Student: How does a small protein grip a site where exposed hydrophobic side chains lie beside a glycine-rich turn and charged groups? It has to cover the greasy parts without leaving polar atoms buried and unpaired. The target is the CheB-type methylesterase domain of protein-glutamate methylesterase/protein-glutamine glutaminase from Hydrogenovibrio crunogenus.

Target sequence: SKPSHKVIALGASTGGTEAIKEVLMRLPSTTPAIVITQHIPASFSLPFAQRMNSVSEMEVTQAEDRQPILAGHVYIAPGDKHLLVERTSSGYICRLNDGPPVNRHKPSVDVMFRTVVQSVGKNAVGVLLTGMGADGAKGMKELQEIGVPTIVQDEKTCVVWGMPGEAVKLGAADYVLPLGSIPEKILALIKK

Starting minibinder, 64 residues: MNKEEVKEQLEKMKNNPLFKDVKESDLEIEDQDKEEGEVYVKYKKGGKTYYIALQGDILEVFSD

This is the structural model for those sequences.
């Protein structure tokens, strides 16, 4: 597999395990790399990644520290660490950070999104799905402010209109879409 | 959540047909988040492990 030029960054919480499944089921193995923070405890994150791998054409794994970010792969934050994206001379790598909770969460979507702003820049696409609370909303705004396309799940299809609703309140969403439309929008946005 | 709130969340699990016959002794409570009212439970049956998140009336589940 090749280093990914583009990176799709996706956050979710309450209702997110099903929402993430619905998105991943519809993406081809040629999709650029996806990094995911789902609010999930440590004992659940590896089984969740394995389940997503079984239903996806992409290769889904729980992220490891210093792991290269490759096209066609999905990297899911472990339930007890923040997932960061770091730029290197040869591409992007995952980093795992054992710092304190942010927005009361570890992993935190905002932490991941901020490192995507810093490391990936305009080659990112930001996605925020169903979830309780506000984690990820500020990071989505930061992504949007540097010209990154931003997608949030719409209220009608959310289990909880929390995190995406907060992003909308901040004016952080370029696209507000039903869950079923998000995969095709992702594919449209990554085309050049 | 306090002990009573945790028990209430676990009882809601039985409203799902997949779990209607579950006993509290069959469950492993893996984590809880008092501020968000979430309880994370593992349940092993028939060679499968079910990973269950409960919050209010919302139940999410995936299995191995």
């Amino acid at each position: 597999s090749k280093p990914s030029h583009k990176v799709i960054a996706l956050g979710a919480s309450t209702g997110g395990t099903e929402a993430i499944k619905e998105v991943l089921m519809r993406l081809p193995s040629t999709t650029p790399a996806i990094v995911i923070t789902q609010h999930i405890p440590a004992s659940f994150s590896l089984p969740f990644a394995q389940r997503m791998n079984s239903v996806s054409e992409m290769e889904v794994t729980q992220a490891e520290d210093r792991q290269p970010i490759l096209a066609g792969h999905v990297y899911i934050a472990p339930g007890d660490k923040h997932l960061l994206v770091e730029r290197t001379s040869s591409g992007y790598i995952c980093r795992l950070n054992d710092g304190p909770p942010v927005n009361r969460h570890k992993p935190s979507v905002d932490v991941m999104f901020r490192t995507v702003v810093q490391s990936v820049g305009k080659n990112a696409v930001g996605v925020l799905l169903t979830g309780m609370g506000a984690d990820g909303a500020k990071g989505m705004k930061e992504l949007q402010e540097i010209g990154v396309p931003t997608i949030v799940q719409d209220e009608k299809t959310c289990v909880v209109w929390g995190m995406p609703g907060e992003a909308v309140k901040l004016g952080a969403a370029d696209y507000v879409l039903p869950l079923g439309s998000i995969p095709e929008k992702i594919l449209a946005l990554i085309k050049k | 959540m306090n002990k009573e709130e945790v028990k209430e969340q676990l009882e809601k699990m039985k409203n799902n047909p997949l779990f209607k016959d579950v006993k509290e002794s069959d469950l492993e409570i893996e984590d809880q988040d008092k501020e968000e009212g979430e309880v994370y439970v593992k349940y092993k049956k028939g060679g499968k492990t079910y990973y269950i998140a409960l919050q209010g009336d919302i139940l999410e589940v995936f299995s191995d």

Tutor: Every structure and outcome here is a computed prediction, so real binding may differ. Each trial alters the current lead, the best design so far. Residues belong to the binder unless I assign them to the target.

Student: Trial 1 applies E30→K + K42→N + I52→V to the starting design. What happens?

Tutor: The result is expected to be a stronger binder and becomes the current lead. On strand 1, E30 hydrogen-bonds to target S43 and rests against target F44, whereas K30 lies against both without that bond. Positions 42 and 52 only graze target F44, before and after. Elsewhere, E36 gains a salt bridge to target R104, which may help, but no single substitution can take the credit.

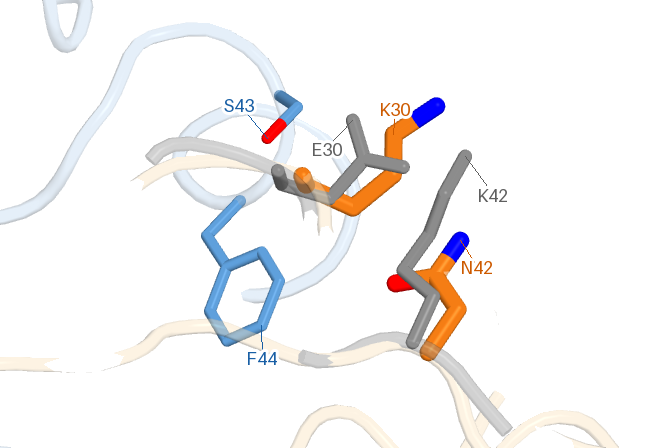
E30→K + K42→N near target S43 and F44, with old side chains gray, new ones orange and target residues blue. Only one of the repeated predictions is pictured each time, with dashes for its possible hydrogen bonds; only those that persist from model to model count as bonds in the text.

Student: And trial 2, E38→K + D57→K + D64→P?

Tutor: The calculation favors it, so all three are carried forward. D64 hardly reaches target R51, while P64 settles against target P47. K38, on strand 2, comes just within reach of target T14 and H39, position 57 stays off the interface, and F62 adds contact with target I40. A nonpolar ring plausibly suits the target's proline better than a carboxylate does, though its effect is not isolated.

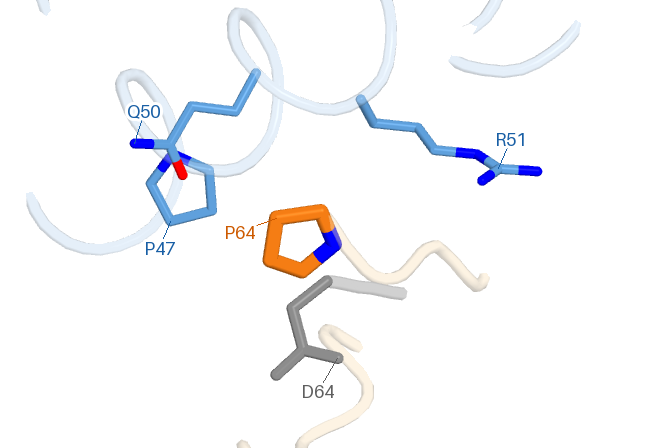
D64→P beside target P47, Q50 and R51.

Student: What does Y51→M do in trial 3?

Tutor: It is expected to be a much weaker binder. Y51, on strand 3, covers target F44 and P47. Methionine reaches these and target F48 too, but E60 loses its hydrogen bond to the backbone of target T17, and E35 and F62 lose some packing. The flat, rigid ring may seat the binder in a way that a flexible chain cannot.

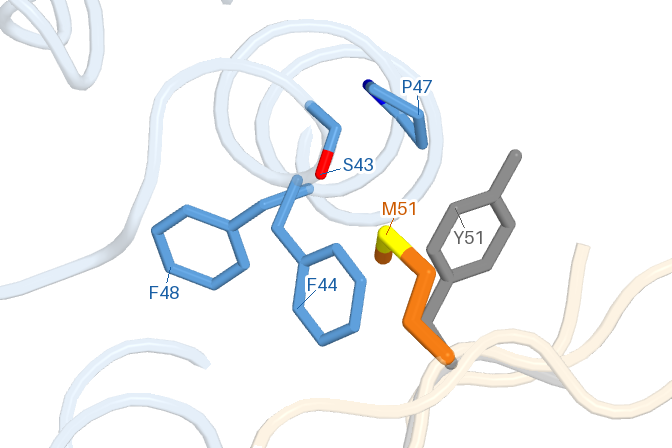
Y51→M with target F44, P47 and F48.

Student: How about K30→N + Y51→F + E60→N in trial 4?

Tutor: This is strongly disfavored by the calculation, which finds no reliable binding arrangement. In the current lead, E60 on strand 4 hydrogen-bonds to the backbone of target G15, G16 and T17. A helix begins there, and its exposed amide groups suit a carboxylate. Shorter, neutral asparagine probably fits poorly, although the changes at K30 and Y51, both against target F44, could also contribute.

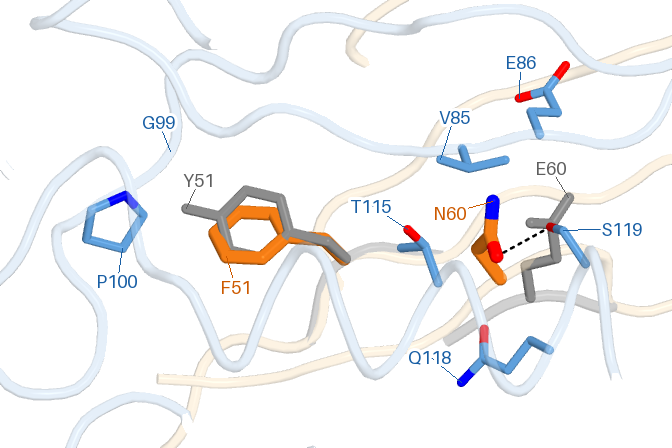
E60→N + Y51→F, with the old binder overlaid on the new pose, near target V85, E86 and Q118.

Student: Trial 5 is E35→H. How does it fare?

Tutor: About the same, so the current lead stays. Histidine in this loop still leans on target R104 but gives up the salt bridge, and F62 loses contact with target T17 and I40. That particular bridge appears dispensable.

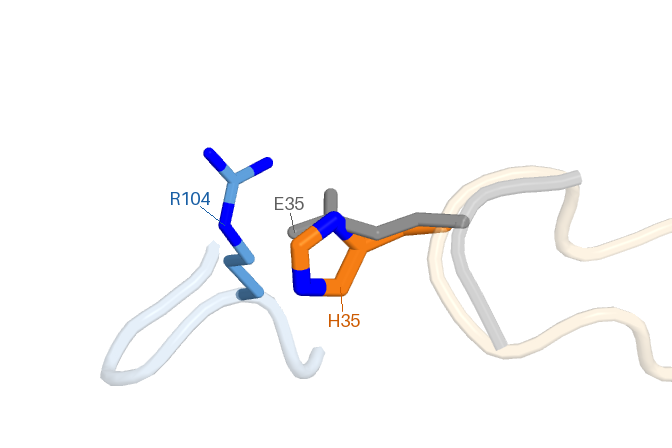
E35→H next to target R104.

Student: What comes of Y40→V + E60→L + F62→A in trial 6?

Tutor: A far weaker binder is expected, and its placement is uncertain. Y40 normally covers target P41 and F44, while F62 lies among target T17, I40, F44, P47, F48 and R51. Smaller side chains presumably leave that surface bare, and leucine cannot accept the hydrogen bonds that E60 does. These losses cannot be weighed separately.

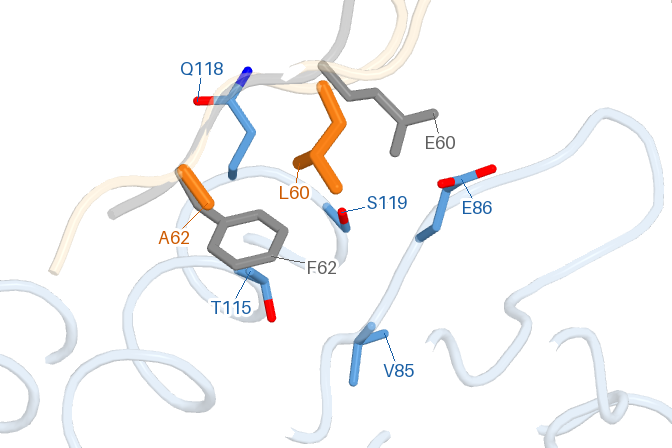
E60→L + F62→A, with the old binder overlaid on the new pose, near target V85, T115 and Q118.

Student: And Y40→A + F62→Y + P64→V, trial 7?

Tutor: The calculation heavily disfavors it and yields no dependable complex. E60 is retained, so it seems insufficient by itself. Alanine removes the ring over target P41, tyrosine brings a hydroxyl into a largely nonpolar patch, and valine replaces the proline against target P47. Any of these might be responsible.

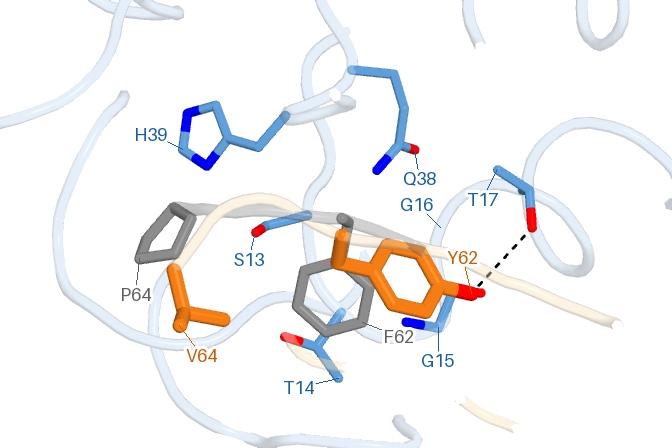
F62→Y + P64→V, with the old binder overlaid on the new pose, near target T14, T17 and H39.

Student: Trial 8 has V52→I + K57→D + S63→T. What is the result?

Tutor: Little changes, and none is kept. Position 52 still skims target F44, position 63 skims target R51, and position 57 has no lasting contact with either charge. K38 gains a hydrogen bond to target T14 as F62 slips off target T17. These peripheral positions look tolerant.

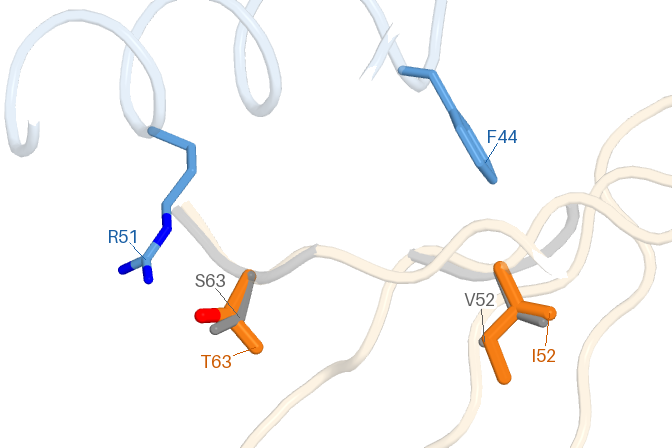
V52→I + S63→T with target F44 and R51.

Student: What about V41→W + E60→L + P64→L in trial 9?

Tutor: It is expected to be a much weaker binder, with no trustworthy docking. Again the carboxylate that meets the target's backbone is gone, which is a likely cause. However, a bulky tryptophan on strand 2, where valine scarcely meets target F44, and the loss of P64 cloud the interpretation.

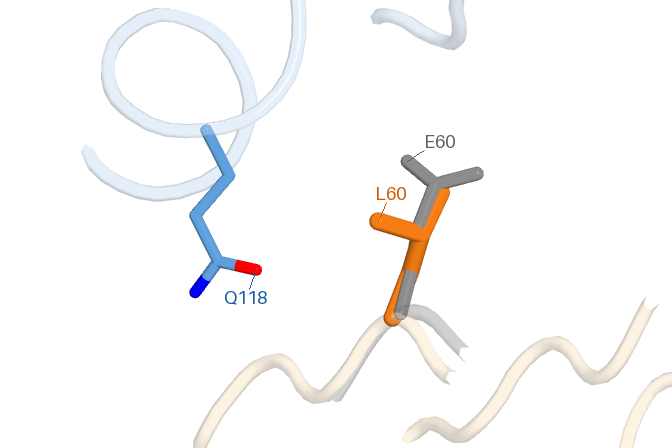
E60→L, with the old binder overlaid on the new pose, near target Q118.

Student: How does trial 10, D31→P + V52→I + P64→E, compare?

Tutor: It is sharply disfavored by the calculation. Position 31 lets go of target P41 and position 64 of target P47, while position 52 remains marginal. K30 also leaves target F44, and E35 leaves target R104. Proline lacks a backbone amide hydrogen and may distort strand 1, and glutamate may be a poor partner for target P47.

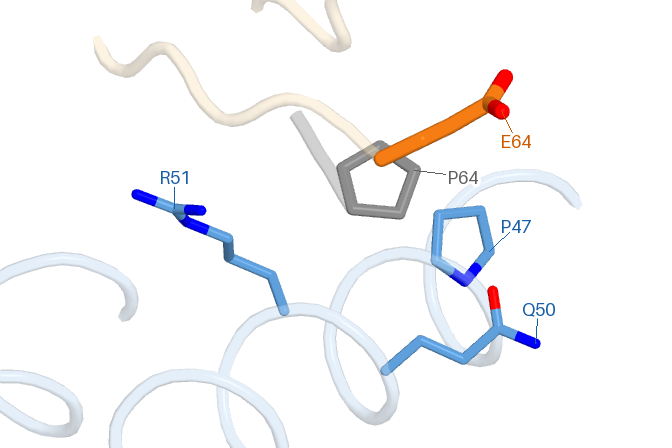
P64→E beside target P47, Q50 and R51.

Student: What follows from Y40→F in trial 11?

Tutor: The prediction is essentially level, and tyrosine stays. Phenylalanine on strand 2 still covers target P41 and F44, and it picks up target I40 as F62 loses it. This suggests that the hydroxyl adds little to what the ring provides.

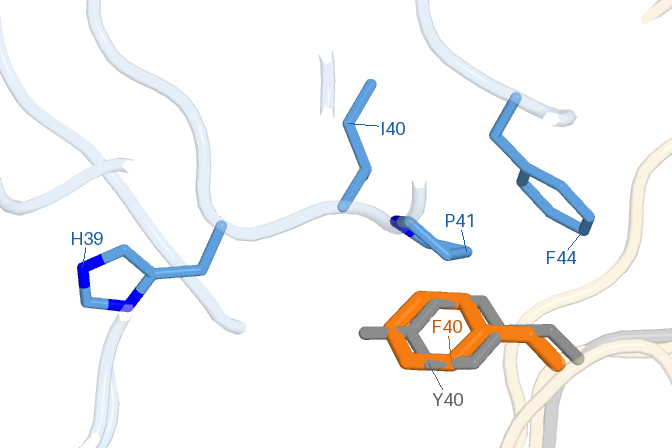
Y40→F among target H39, I40, P41 and F44.

Student: And A53→I in trial 12?

Tutor: The calculation favors it slightly, making it the current lead. Alanine on strand 3 hardly reaches target F44, whereas isoleucine packs against it, probably filling spare room beside the ring. K38 also gains a hydrogen bond to target S13, and Q55 gains packing against target T14.

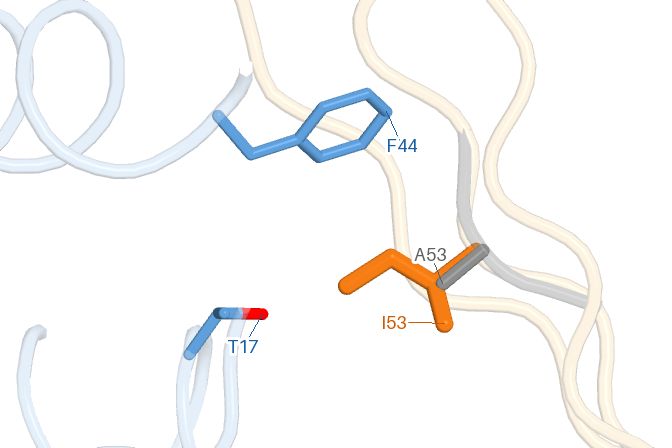
A53→I with target T17 and F44.

Student: Trial 13 is D33→W. What happens there?

Tutor: A much weaker binder is expected, with no convincing position on the target. In the current lead, D33 on strand 1 forms a salt bridge with target R104. Tryptophan removes the charge and adds considerable bulk. The bulk may be hard to accommodate, but without a reliable structure the cause stays open.

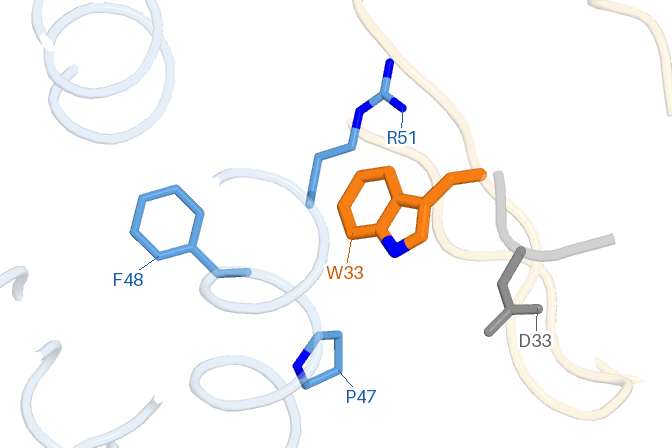
D33→W, with the old binder overlaid on the new pose, near target P47, F48 and R51.

Student: What about E11→K + K30→E + D31→E in trial 14?

Tutor: It roughly ties with the current lead and is not adopted. Position 11, in helix 1, is away from the interface, E30 still meets target F44, and E31 meets target P41. D33 and E36 both lose their salt bridges to target R104, so a lost bridge alone probably does not explain the tryptophan result.

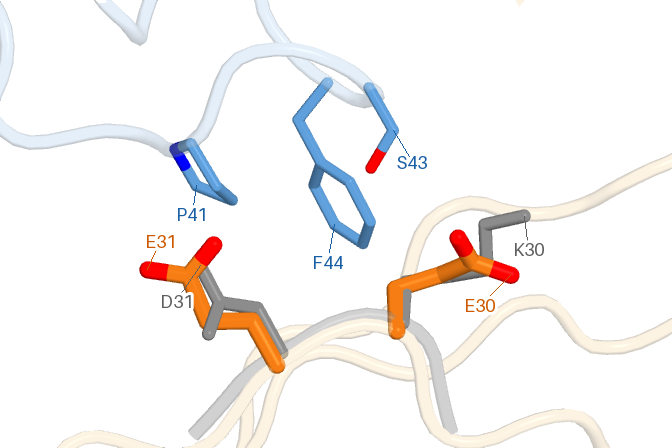
K30→E + D31→E near target P41, S43 and F44.

Student: And trial 15, Q9→K + K30→E + N42→A?

Tutor: The calculation has no clear preference, so the current lead stands. Position 9 has no stable contact either way, E30 hydrogen-bonds to target S43, and A42 gives up a faint touch on target F44. Y40 gains contact with target I40 and the backbone of target H39, while F62 leaves target I40. These shifts may offset one another.

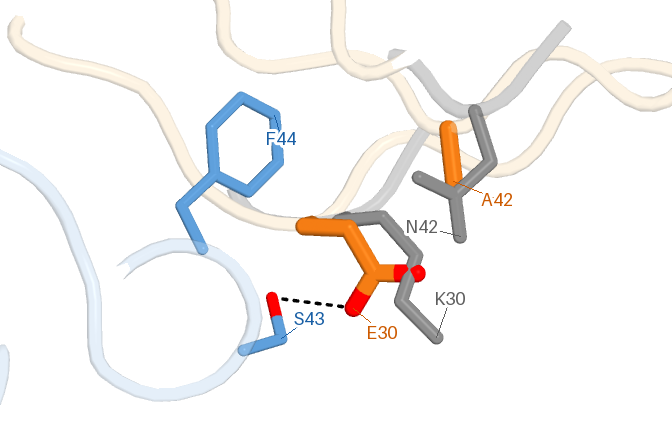
K30→E + N42→A beside target S43 and F44.

Student: What does K30→E do alone, in trial 16?

Tutor: Predicted binding is about unchanged, and lysine stays. Glutamate loses the packing against target S43 but keeps target F44, presumably through the methylene groups that both side chains have. The sign of the charge seems unimportant, which cautions against crediting K30 for trial 1.

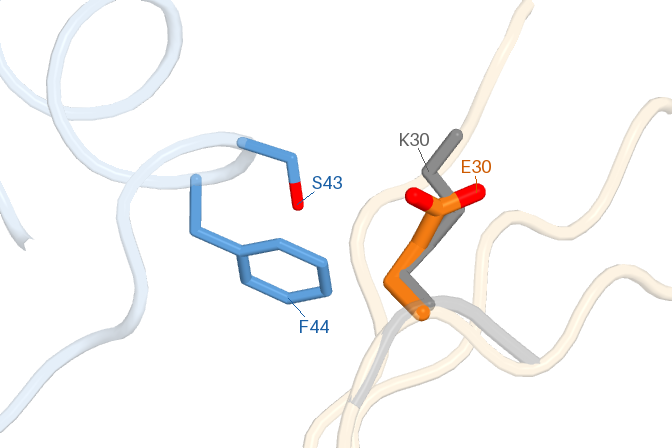
K30→E with target S43 and F44.

Student: How does D33→Y + K38→Y + Y40→Q fare in trial 17?

Tutor: It is strongly disfavored by the calculation, and the binder cannot be placed with confidence. The substitutions replace the acid paired with target R104, the lysine bonded to target S13 and the ring over target P41 and F44. Polar glutamine probably covers that patch poorly, but added bulk at position 33 or 38 could matter as much.

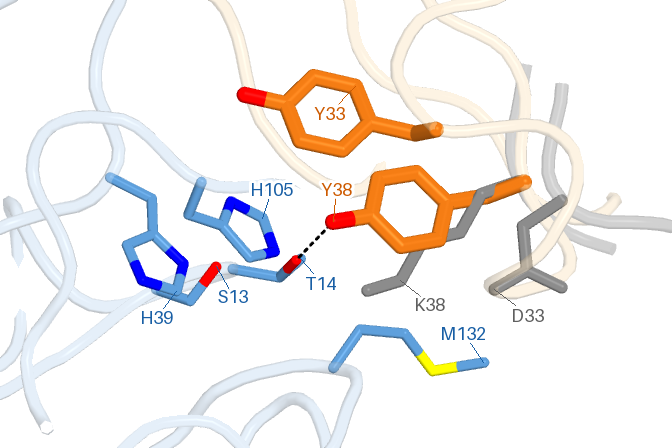
K38→Y + D33→Y, with the old binder overlaid on the new pose, near target S13, H39 and M132.

Student: Trial 18 brings N16→I + D31→H + S63→H. With what effect?

Tutor: It comes out about even and is not carried forward. Loop position 16 stays off the target, H31 rests on target P41 as aspartate does, and position 63 still only brushes target R51. The bridges from D33 and E36 to target R104 disappear, as does the contact of F62 with target I40, at no evident cost.

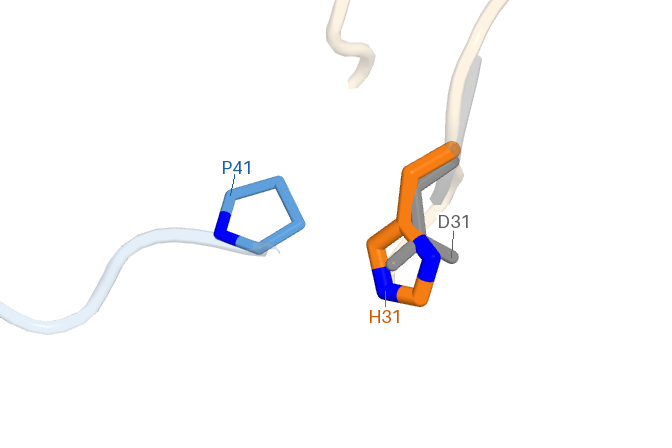
D31→H beside target P41.

Student: And D31→E in trial 19?

Tutor: It is neither favored nor disfavored, so aspartate stays. The longer side chain only grazes target P41, K30 leaves target S43, and D33 and E36 again lose target R104. This edge of the interface apparently tolerates some loosening.

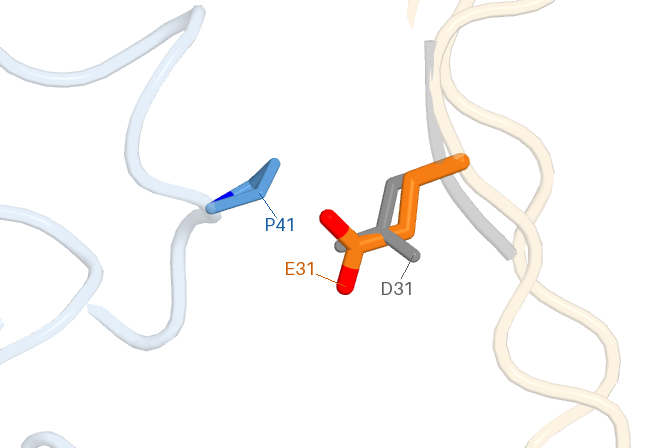
D31→E beside target P41.

Student: Which design is best overall?

Tutor: The one from trial 12, carrying E30→K + E38→K + K42→N + I52→V + A53→I + D57→K + D64→P. It is expected to be a much stronger binder than the start, and its interface is predicted with confidence.

Its sequence is: MNKEEVKEQLEKMKNNPLFKDVKESDLEIKDQDKEEGKVYVNYKKGGKTYYVILQGKILEVFSP

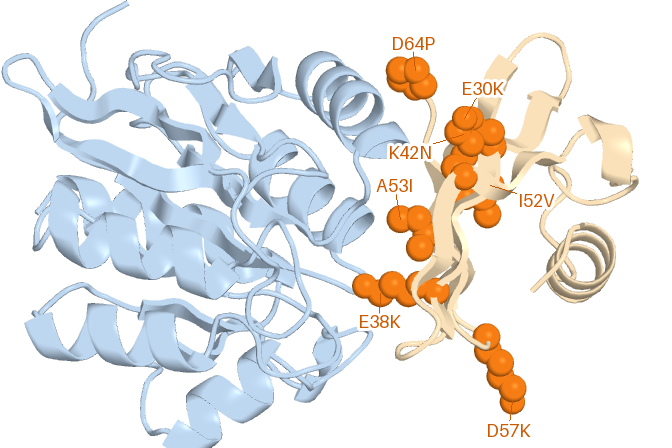
The whole final complex, with the target pale blue, the binder pale orange and side chains that differ from the start as orange spheres.

Student: What does this target want from a binder?

Tutor: The predictions favor a nonpolar sheet face over target P41, F44, P47 and F48. That means tyrosine or phenylalanine at 40, tyrosine over methionine at 51 and, for a small gain, isoleucine at 53. They also appear to favor F62 and P64 on that patch, and the E60 carboxylate against the backbone of target G15 to T17, although those positions change only alongside others.

Around this core, Q55 and I58 meet target T14, and acidic residues face target R104, though individual salt bridges seem expendable. Position 30 accepts either charge, and position 31 accepts aspartate, glutamate or histidine. The predictions argue against tryptophan at 33 and, less certainly because the substitutions come in groups, against proline at 31, removing the rings at 40 and 62, or replacing the carboxylate at 60.